Biochemist: The target is a DUF4304 domain-containing protein from the Bacteroidota/Chlorobiota group.

Target sequence: MNQIKALYKYLISYFKNDWKFKDYPLKTWNNQNAEIDELKFGASFTNWTMFVAHGNRKEVAIDNLKIQFKDYKAKNDVLPRPGKKVPIQYAESTEIEKYEDIAIDFFDEIIEMDYFSCFISDHSSLHEFDIDTLEAVEKIKSKYHIELDEDLILVDIFKQIKFASA

Starting binder: RRLTTLELLQAAATVATALANSLGLDPDSDLTTEPDDPDEVTVTLSFEDAEIEAVAVQTDDEGTVSLSYTIYDEDGDPIERGKHEVEIPD

Predicted starting complex, target first:
């Protein structure tokens, strides 16, 4: 149900140039047995997983999400497309998100994890993942034919991949 | 600045919720909290097949919060862990 609504909002989003709160696939829930009133209800946009607000009533959780959305829109030049998957934005991720198509393939092939299920930031490195780093470096060199820096920062790797493919 | 206990609980709840959503778990979950330590709080989301435990810790470096999580399978065995430090913008 939530994914069907998200698909609908996603398709409609191509007919709009400026997305407002109502254009996003709103999702609400009840946190059963929550001891803290402010956590009893939650609100989020489907596929925008880290964009979450809570409240003591469903309406309050939605209002708090609206405040977060207004703040996000004021601070960011670009909004995620409604209904499209967004990585877990626990920290600044503007740069790494510019390379999303490369990142999705890289995470699938090299890290063997779903990009959208990982905590990702502009400072993320290959060392942060539970993988054999030496084996991964050899696989990257073989697949993408690039040179790697010692710090293995993902944004820098993705930039190298993009440059090499141009 | 330092976050209040409620702000820490909200951060932990957000992390646990983000993980549940990314895994396709039903959001109507059993939520429990451990707010006894004002600088270290835990939020646990319990599902039929999994449990997600998120911990938020106010570090000694004011403006930084440690966010960690563990995902447990239905047998109670940890299958994934993570830890990240976040600077709090003000």
């Amino acid at each position: 149900m939530n994914q069907i609504k998200a698909l609908y909002k996603y398709l409609i989003s191509y007919f709009k140039n400026d997305w407002k709160f109502k254009d996003y696939p709103l999702k609400t829930w009840n946190n059963q047995n929550a001891e803290i009133d402010e956590l009893k209800f939650g609100a989020s946009f489907t596929n925008w997983t880290m964009f979450v607000a809570h409240g003591n009533r469903k309406e309050v959780a939605i209002d708090n999400l609206k405040i977060q959305f207004k703040d996000y829109k004021a601070k960011n030049d670009v909004l995620p497309r409604p209904g499209k998957k967004v990585p877990i934005q626990y920290a600044e991720s503007t740069e790494i998100e510019k390379y999303e198509d490369i990142a999705i393939d890289f995470f699938d092939e090299i890290i063997e994890m779903d990009y959208f299920s990982c905590f990702i930031s502009d400072h993320s490195s290959l060392h942060e993942f539970d993988i054999d780093t030496l084996e991964a470096v050899e696989k990257i060199k073989s697949k993408y034919h690039i040179e790697l820096d010692e710090d293995l920062i993902l944004v820098d790797i993705f930039k190298q991949i993009k440059f090499a493919s141009a | 600045r330092r976050l209040t206990t409620l702000e820490l609980l909200q951060a932990a709840a957000t992390v646990a919720t983000a993980l549940a959503n990314s895994l396709g778990l039903d959001p109507d979950s059993d939520l429990t909290t451990e707010p006894d330590d004002p600088d270290e709080v835990t939020v646990t989301l319990s599902f039929e097949d999994a449990e997600i435990e998120a911990v938020a810790v106010q570090t000694d470096d004011e403006g930084t919060v440690s966010l960690s999580y563990t995902i447990y399978d239905e047998d109670g065995d940890p299958i994934e862990r993570g830890k990240h430090e976040v600077e709090i913008p003000d």

Structural biologist: All structures and binding effects here are computed predictions, not experimental findings.

Biochemist: Can I order Q10L+N21H+P27G+Y69F without worrying about losing binding?

Structural biologist: Yes, predicted binding improves, so these carry forward. In the binder's first helix, Leu10 rests against target His54, while His21 keeps the hydrogen bond to target Lys27 and adds contact with Trp29. Binder Gly27 loosens its hold on that tryptophan, Phe69 still meets target Phe119, and Asp26 gains a salt bridge to target Lys27. Added nonpolar contact may help, but no substitution is isolated.

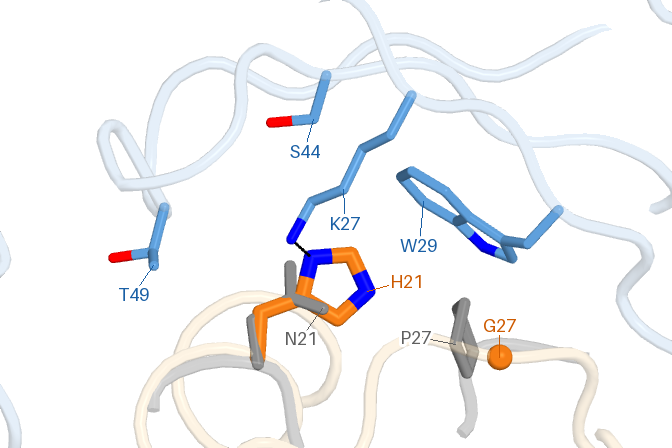
N21H and P27G near target Lys27, Trp29 and Thr49, with old side chains gray, new ones orange and target residues blue. Dashes in these pictures mark polar contacts in a single prediction; the text goes by what most predictions agree on, which may be fewer bonds.

Biochemist: Is T14R+H21E+D30G+L31M a poorer binder than the best design so far?

Structural biologist: Yes, poorer in the model. Binder Arg14 bonds to the target's backbone and Met31 keeps leucine's contacts. But Glu21 gives up target Trp29 while forming a salt bridge with Lys27, and Gly30 loses the hydrogen bond to target Asn33. Those losses may outweigh the new bonds.

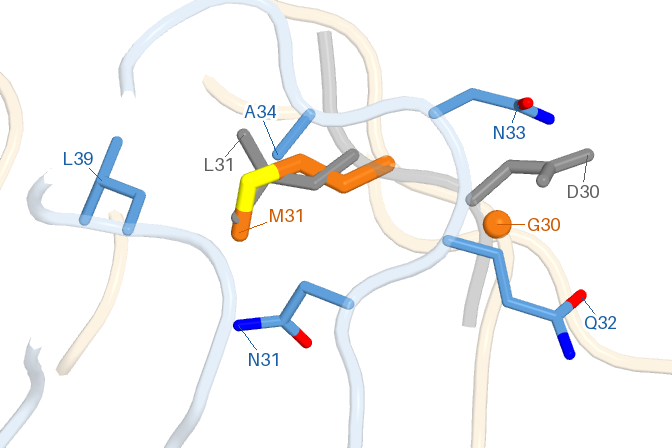
L31M and D30G beside target Asn31, Asn33 and Leu39.

Biochemist: Any binding benefit from A18Q+H21S+D28S+T33V?

Structural biologist: None. It's a large predicted liability, with no reliable placement on the target. Binder Ala18 normally nestles against target Thr49 and Met50, where glutamine may not fit, and serine cannot match His21's reach.

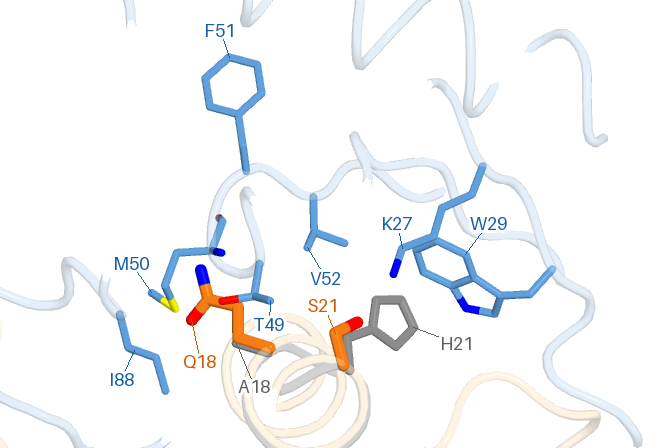
A18Q and H21S overlaid on the earlier pose, near target Trp29, Thr49 and Met50.

Biochemist: Can I safely order L31E+V55I+S66D?

Structural biologist: No, binding likely drops sharply. Leu31, on the binder's first strand, touches target Asn31, Ala34 and Leu39 and pairs backbones with Gln32. Glutamate retains only Leu39, suggesting that charge suits this spot poorly. Binder positions 55 and 66 make no lasting target contact.

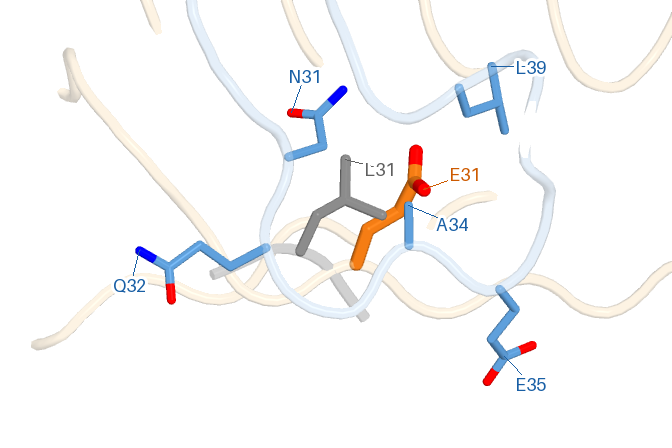
L31E near target Gln32, Ala34 and Leu39.

Biochemist: Is T14V+D26H+D28W+E80I a poorer binder?

Structural biologist: Yes, far poorer by prediction, and its pose is uncertain. It removes the binder loop's Asp26, which bonds to target Asn2 and Lys27, and Asp28, which bonds to the target's Asn30 backbone. Losing these small polar anchors may be responsible.

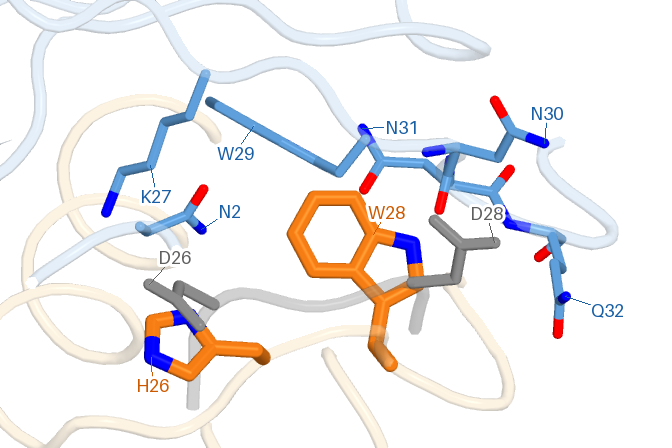
D28W and D26H overlaid on the earlier pose, near target Asn2, Lys27 and Asn30.

Biochemist: Any benefit from D30A+L31N?

Structural biologist: None. Predicted binding is much worse, with no trustworthy pose. Alanine cannot make binder Asp30's hydrogen bond to target Asn33, and asparagine lacks Leu31's greasy surface. Either could unsettle this strand.

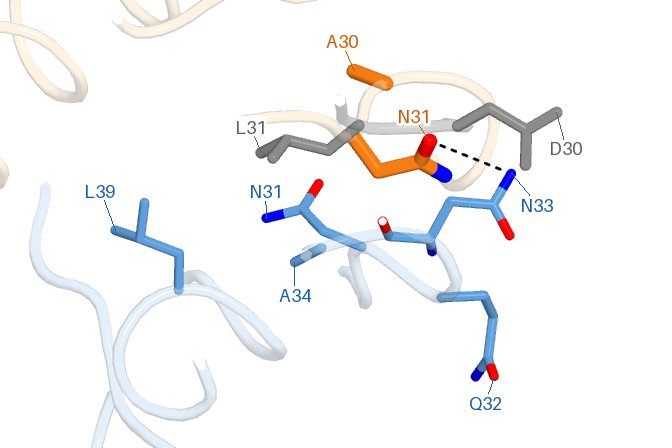
L31N and D30A near target Asn33, Ala34 and Leu39.

Biochemist: Can I order S29P+S66D without losing binding?

Structural biologist: Yes, binding should improve, and both are kept. Binder Pro29 retains the backbone bond to target Gln32, and Asp28 gains one, but serine's bonds to target Asn30 and Asn31 disappear, as does binder His21's to target Lys27. Asp66 stays off the interface. The contacts don't readily explain the gain; proline may stiffen the loop.

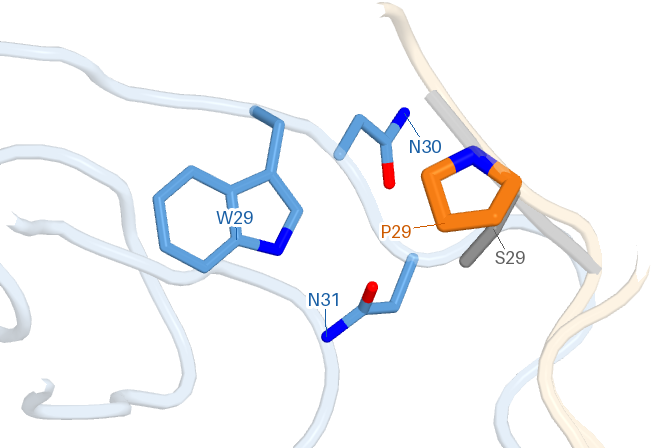
S29P beside target Trp29, Asn30 and Asn31.

Biochemist: Does H21S+H84Y bind more poorly than the best design so far?

Structural biologist: Yes, according to the prediction. Binder Ser21 hydrogen-bonds to target Lys27 but no longer reaches Trp29, while Tyr84 keeps histidine's contacts with target Tyr90 and Phe119. Binder Ser22 also loses its backbone bond to target Ser117.

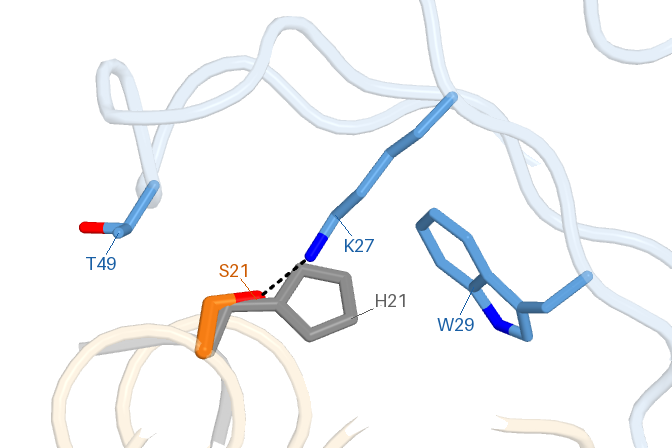
H21S near target Lys27, Trp29 and Thr49.

Biochemist: Any benefit from H21N+V55I+H84M?

Structural biologist: None, it's a predicted liability. Binder Asn21 bonds to target Lys27 and Thr49 but also leaves Trp29. Met84 preserves the old contacts, and Ile55 has none. Histidine's ring may be worth more at 21 than extra hydrogen bonds, though this step and the previous one both replace binder His84 too.

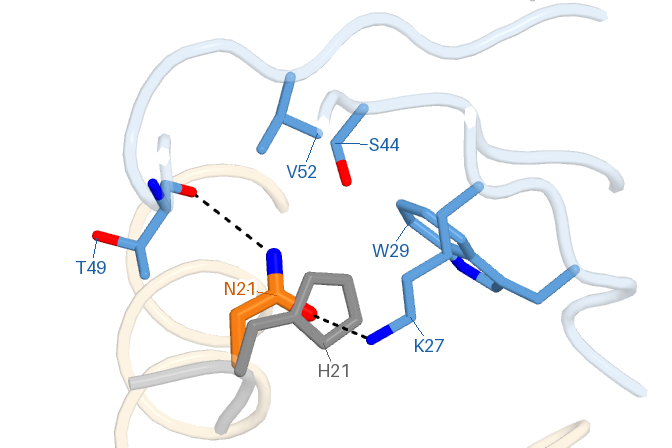
H21N near target Lys27, Trp29 and Thr49.

Biochemist: Can I order T14L+A18L without worry?

Structural biologist: No, expect far weaker binding. Binder Thr14 and Ala18 lie against the target's Thr49, Met50 and Val52 patch. The leucines lose those contacts, and neighboring helix contacts vanish too, suggesting they are too bulky for this face.

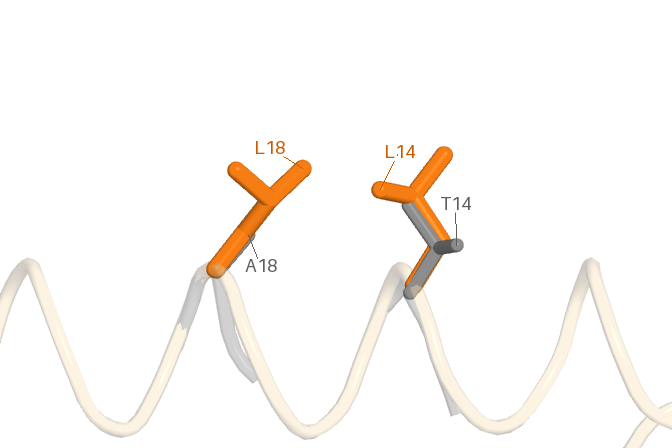
A18L and T14L, with the old binder overlaid on the new pose and no target residue close enough to draw.

Biochemist: Is T17Y+L19S+P29Q+L31Q a poorer binder?

Structural biologist: Yes, much poorer in the model, which cannot place it convincingly. Tyrosine may crowd binder Thr17's spot against target Trp29 and Val52, while binder Leu19, facing target Phe119, and Leu31 both turn polar. The blame can't be assigned.

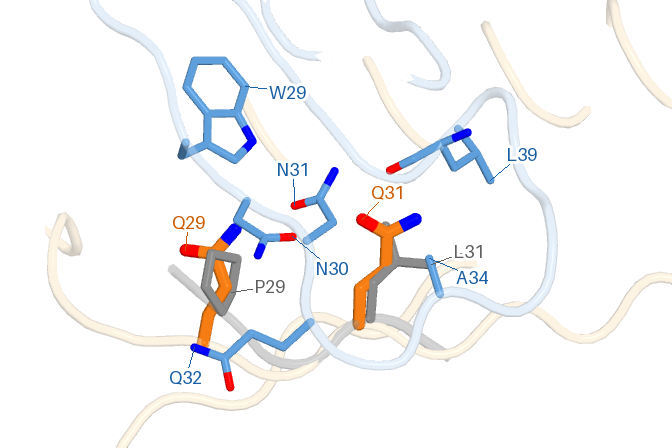
L31Q and P29Q overlaid on the earlier pose, near target Trp29, Gln32 and Leu39.

Biochemist: Any benefit from T14N+D49T+S68T?

Structural biologist: Yes, a predicted benefit, so these carry forward. Binder Asn14 gives up target Met50, keeps Val52 and hydrogen-bonds to His54, while binder Val15 picks up Met50. The new threonines make no lasting target contact, making Asn14 the likeliest contributor, though it isn't tested alone.

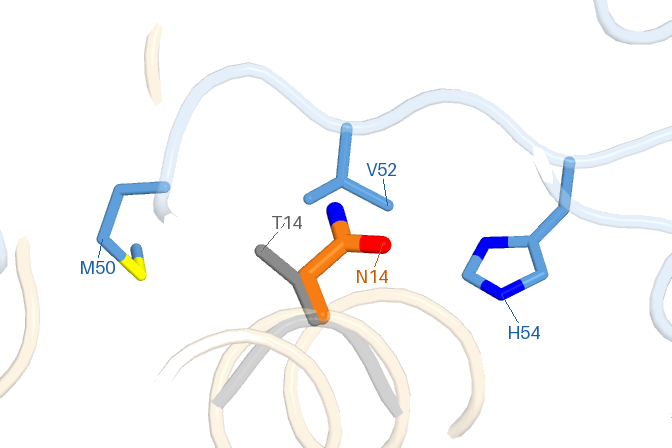
T14N near target Met50, Val52 and His54.

Biochemist: Can I safely order L6I+D30T+L31F?

Structural biologist: No, binding likely drops a lot. Binder Ile6 still touches target Glu38, but Thr30 loses target Asn33, and Phe31 loses target Ala34 and the backbone pairing with Gln32. Being hydrophobic may not suffice at 31; shape seems to matter.

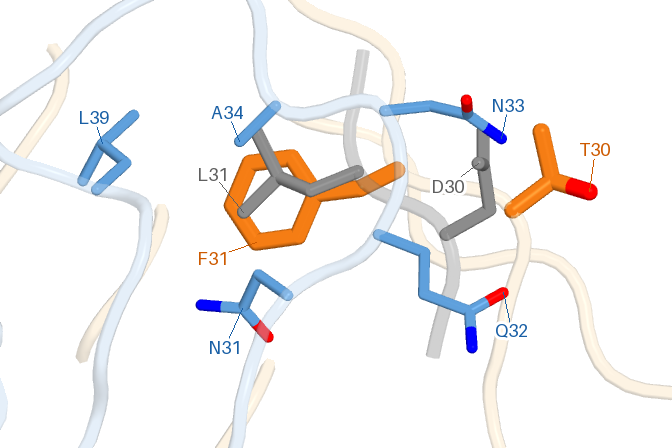
L31F and D30T near target Gln32, Asn33 and Ala34.

Biochemist: Is A13T+S22L+P29N+V86I poorer than the best design so far?

Structural biologist: No, it is predicted to be about equivalent, and isn't kept. Binder Thr13 gains target His54, and Asn29 trades target Trp29 for bonds to Asn30 and Asn31. Leu22 swaps target Ser117 for Thr49, while Ile86 stays on target Tyr90. Gains and losses may cancel.

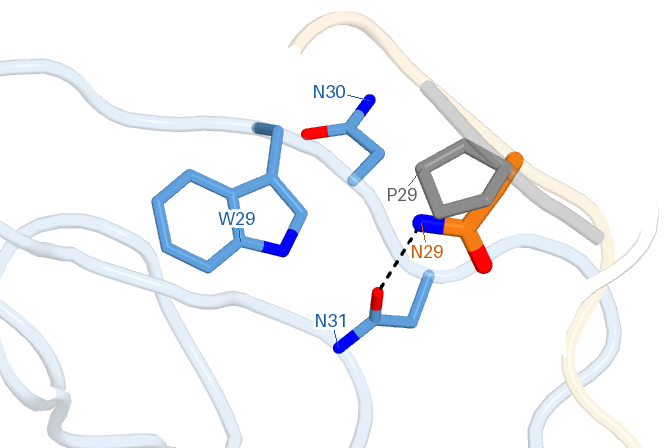
P29N beside target Trp29, Asn30 and Asn31.

Biochemist: Any benefit from A18R+H21N+G27F+E87D?

Structural biologist: None, it's a large predicted liability. Binder Arg18 reaches the target's backbone at Met50 and Tyr90, but helix contacts with target His54 and Phe119 are lost, perhaps because arginine displaces the helix. Binder Asn21 misses target Trp29, Phe27 finds no partner, and Asp87 loses the backbone pairing with target Tyr90.

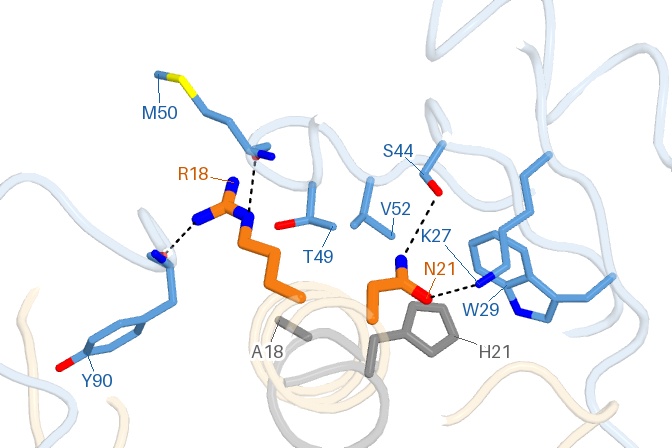
H21N and A18R near target Trp29, Met50 and Tyr90.

Biochemist: Which design is best overall?

Structural biologist: The one carrying Q10L+T14N+N21H+P27G+S29P+D49T+S66D+S68T+Y69F. It is predicted to bind far better than the start, with a confidently modelled interface.

Final binder: RRLTTLELLLAAANVATALAHSLGLDGDPDLTTEPDDPDEVTVTLSFETAEIEAVAVQTDDEGTVDLTFTIYDEDGDPIERGKHEVEIPD

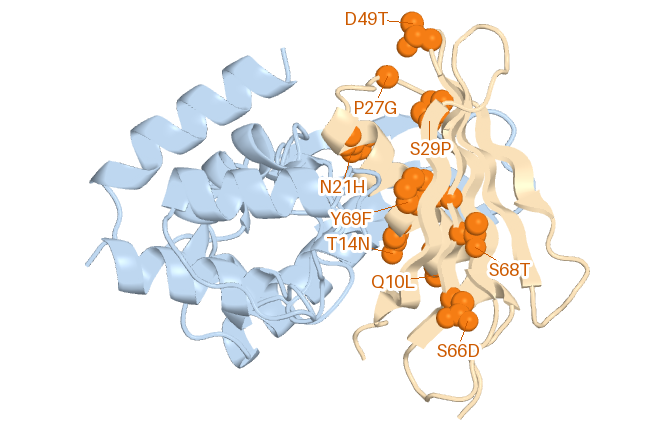
The final complex, target pale blue and binder pale orange, with side chains changed from the start as orange spheres.

Biochemist: What does this target want from a binder?

Structural biologist: The predictions favor a close-fitting helix: Leu10 and Asn14 at target His54, small Ala18 against target Thr49 and Met50, and His21's ring against target Trp29. Nonpolar Val15, Leu19 and Phe69 cover target Phe119, while binder His84, Val86 and Glu87's backbone meet target Tyr90.

In the binder's loop and first strand, they favor aspartates at 26, 28 and 30 for polar contacts with target Lys27, Asn30 and Asn33, proline or perhaps asparagine at 29, and leucine at 31.

They disfavor enlarging binder Ala18, replacing His21 or Leu31, and trading snug contact for extra hydrogen bonds. Since substitutions always come in groups here, each single-position preference remains an inference.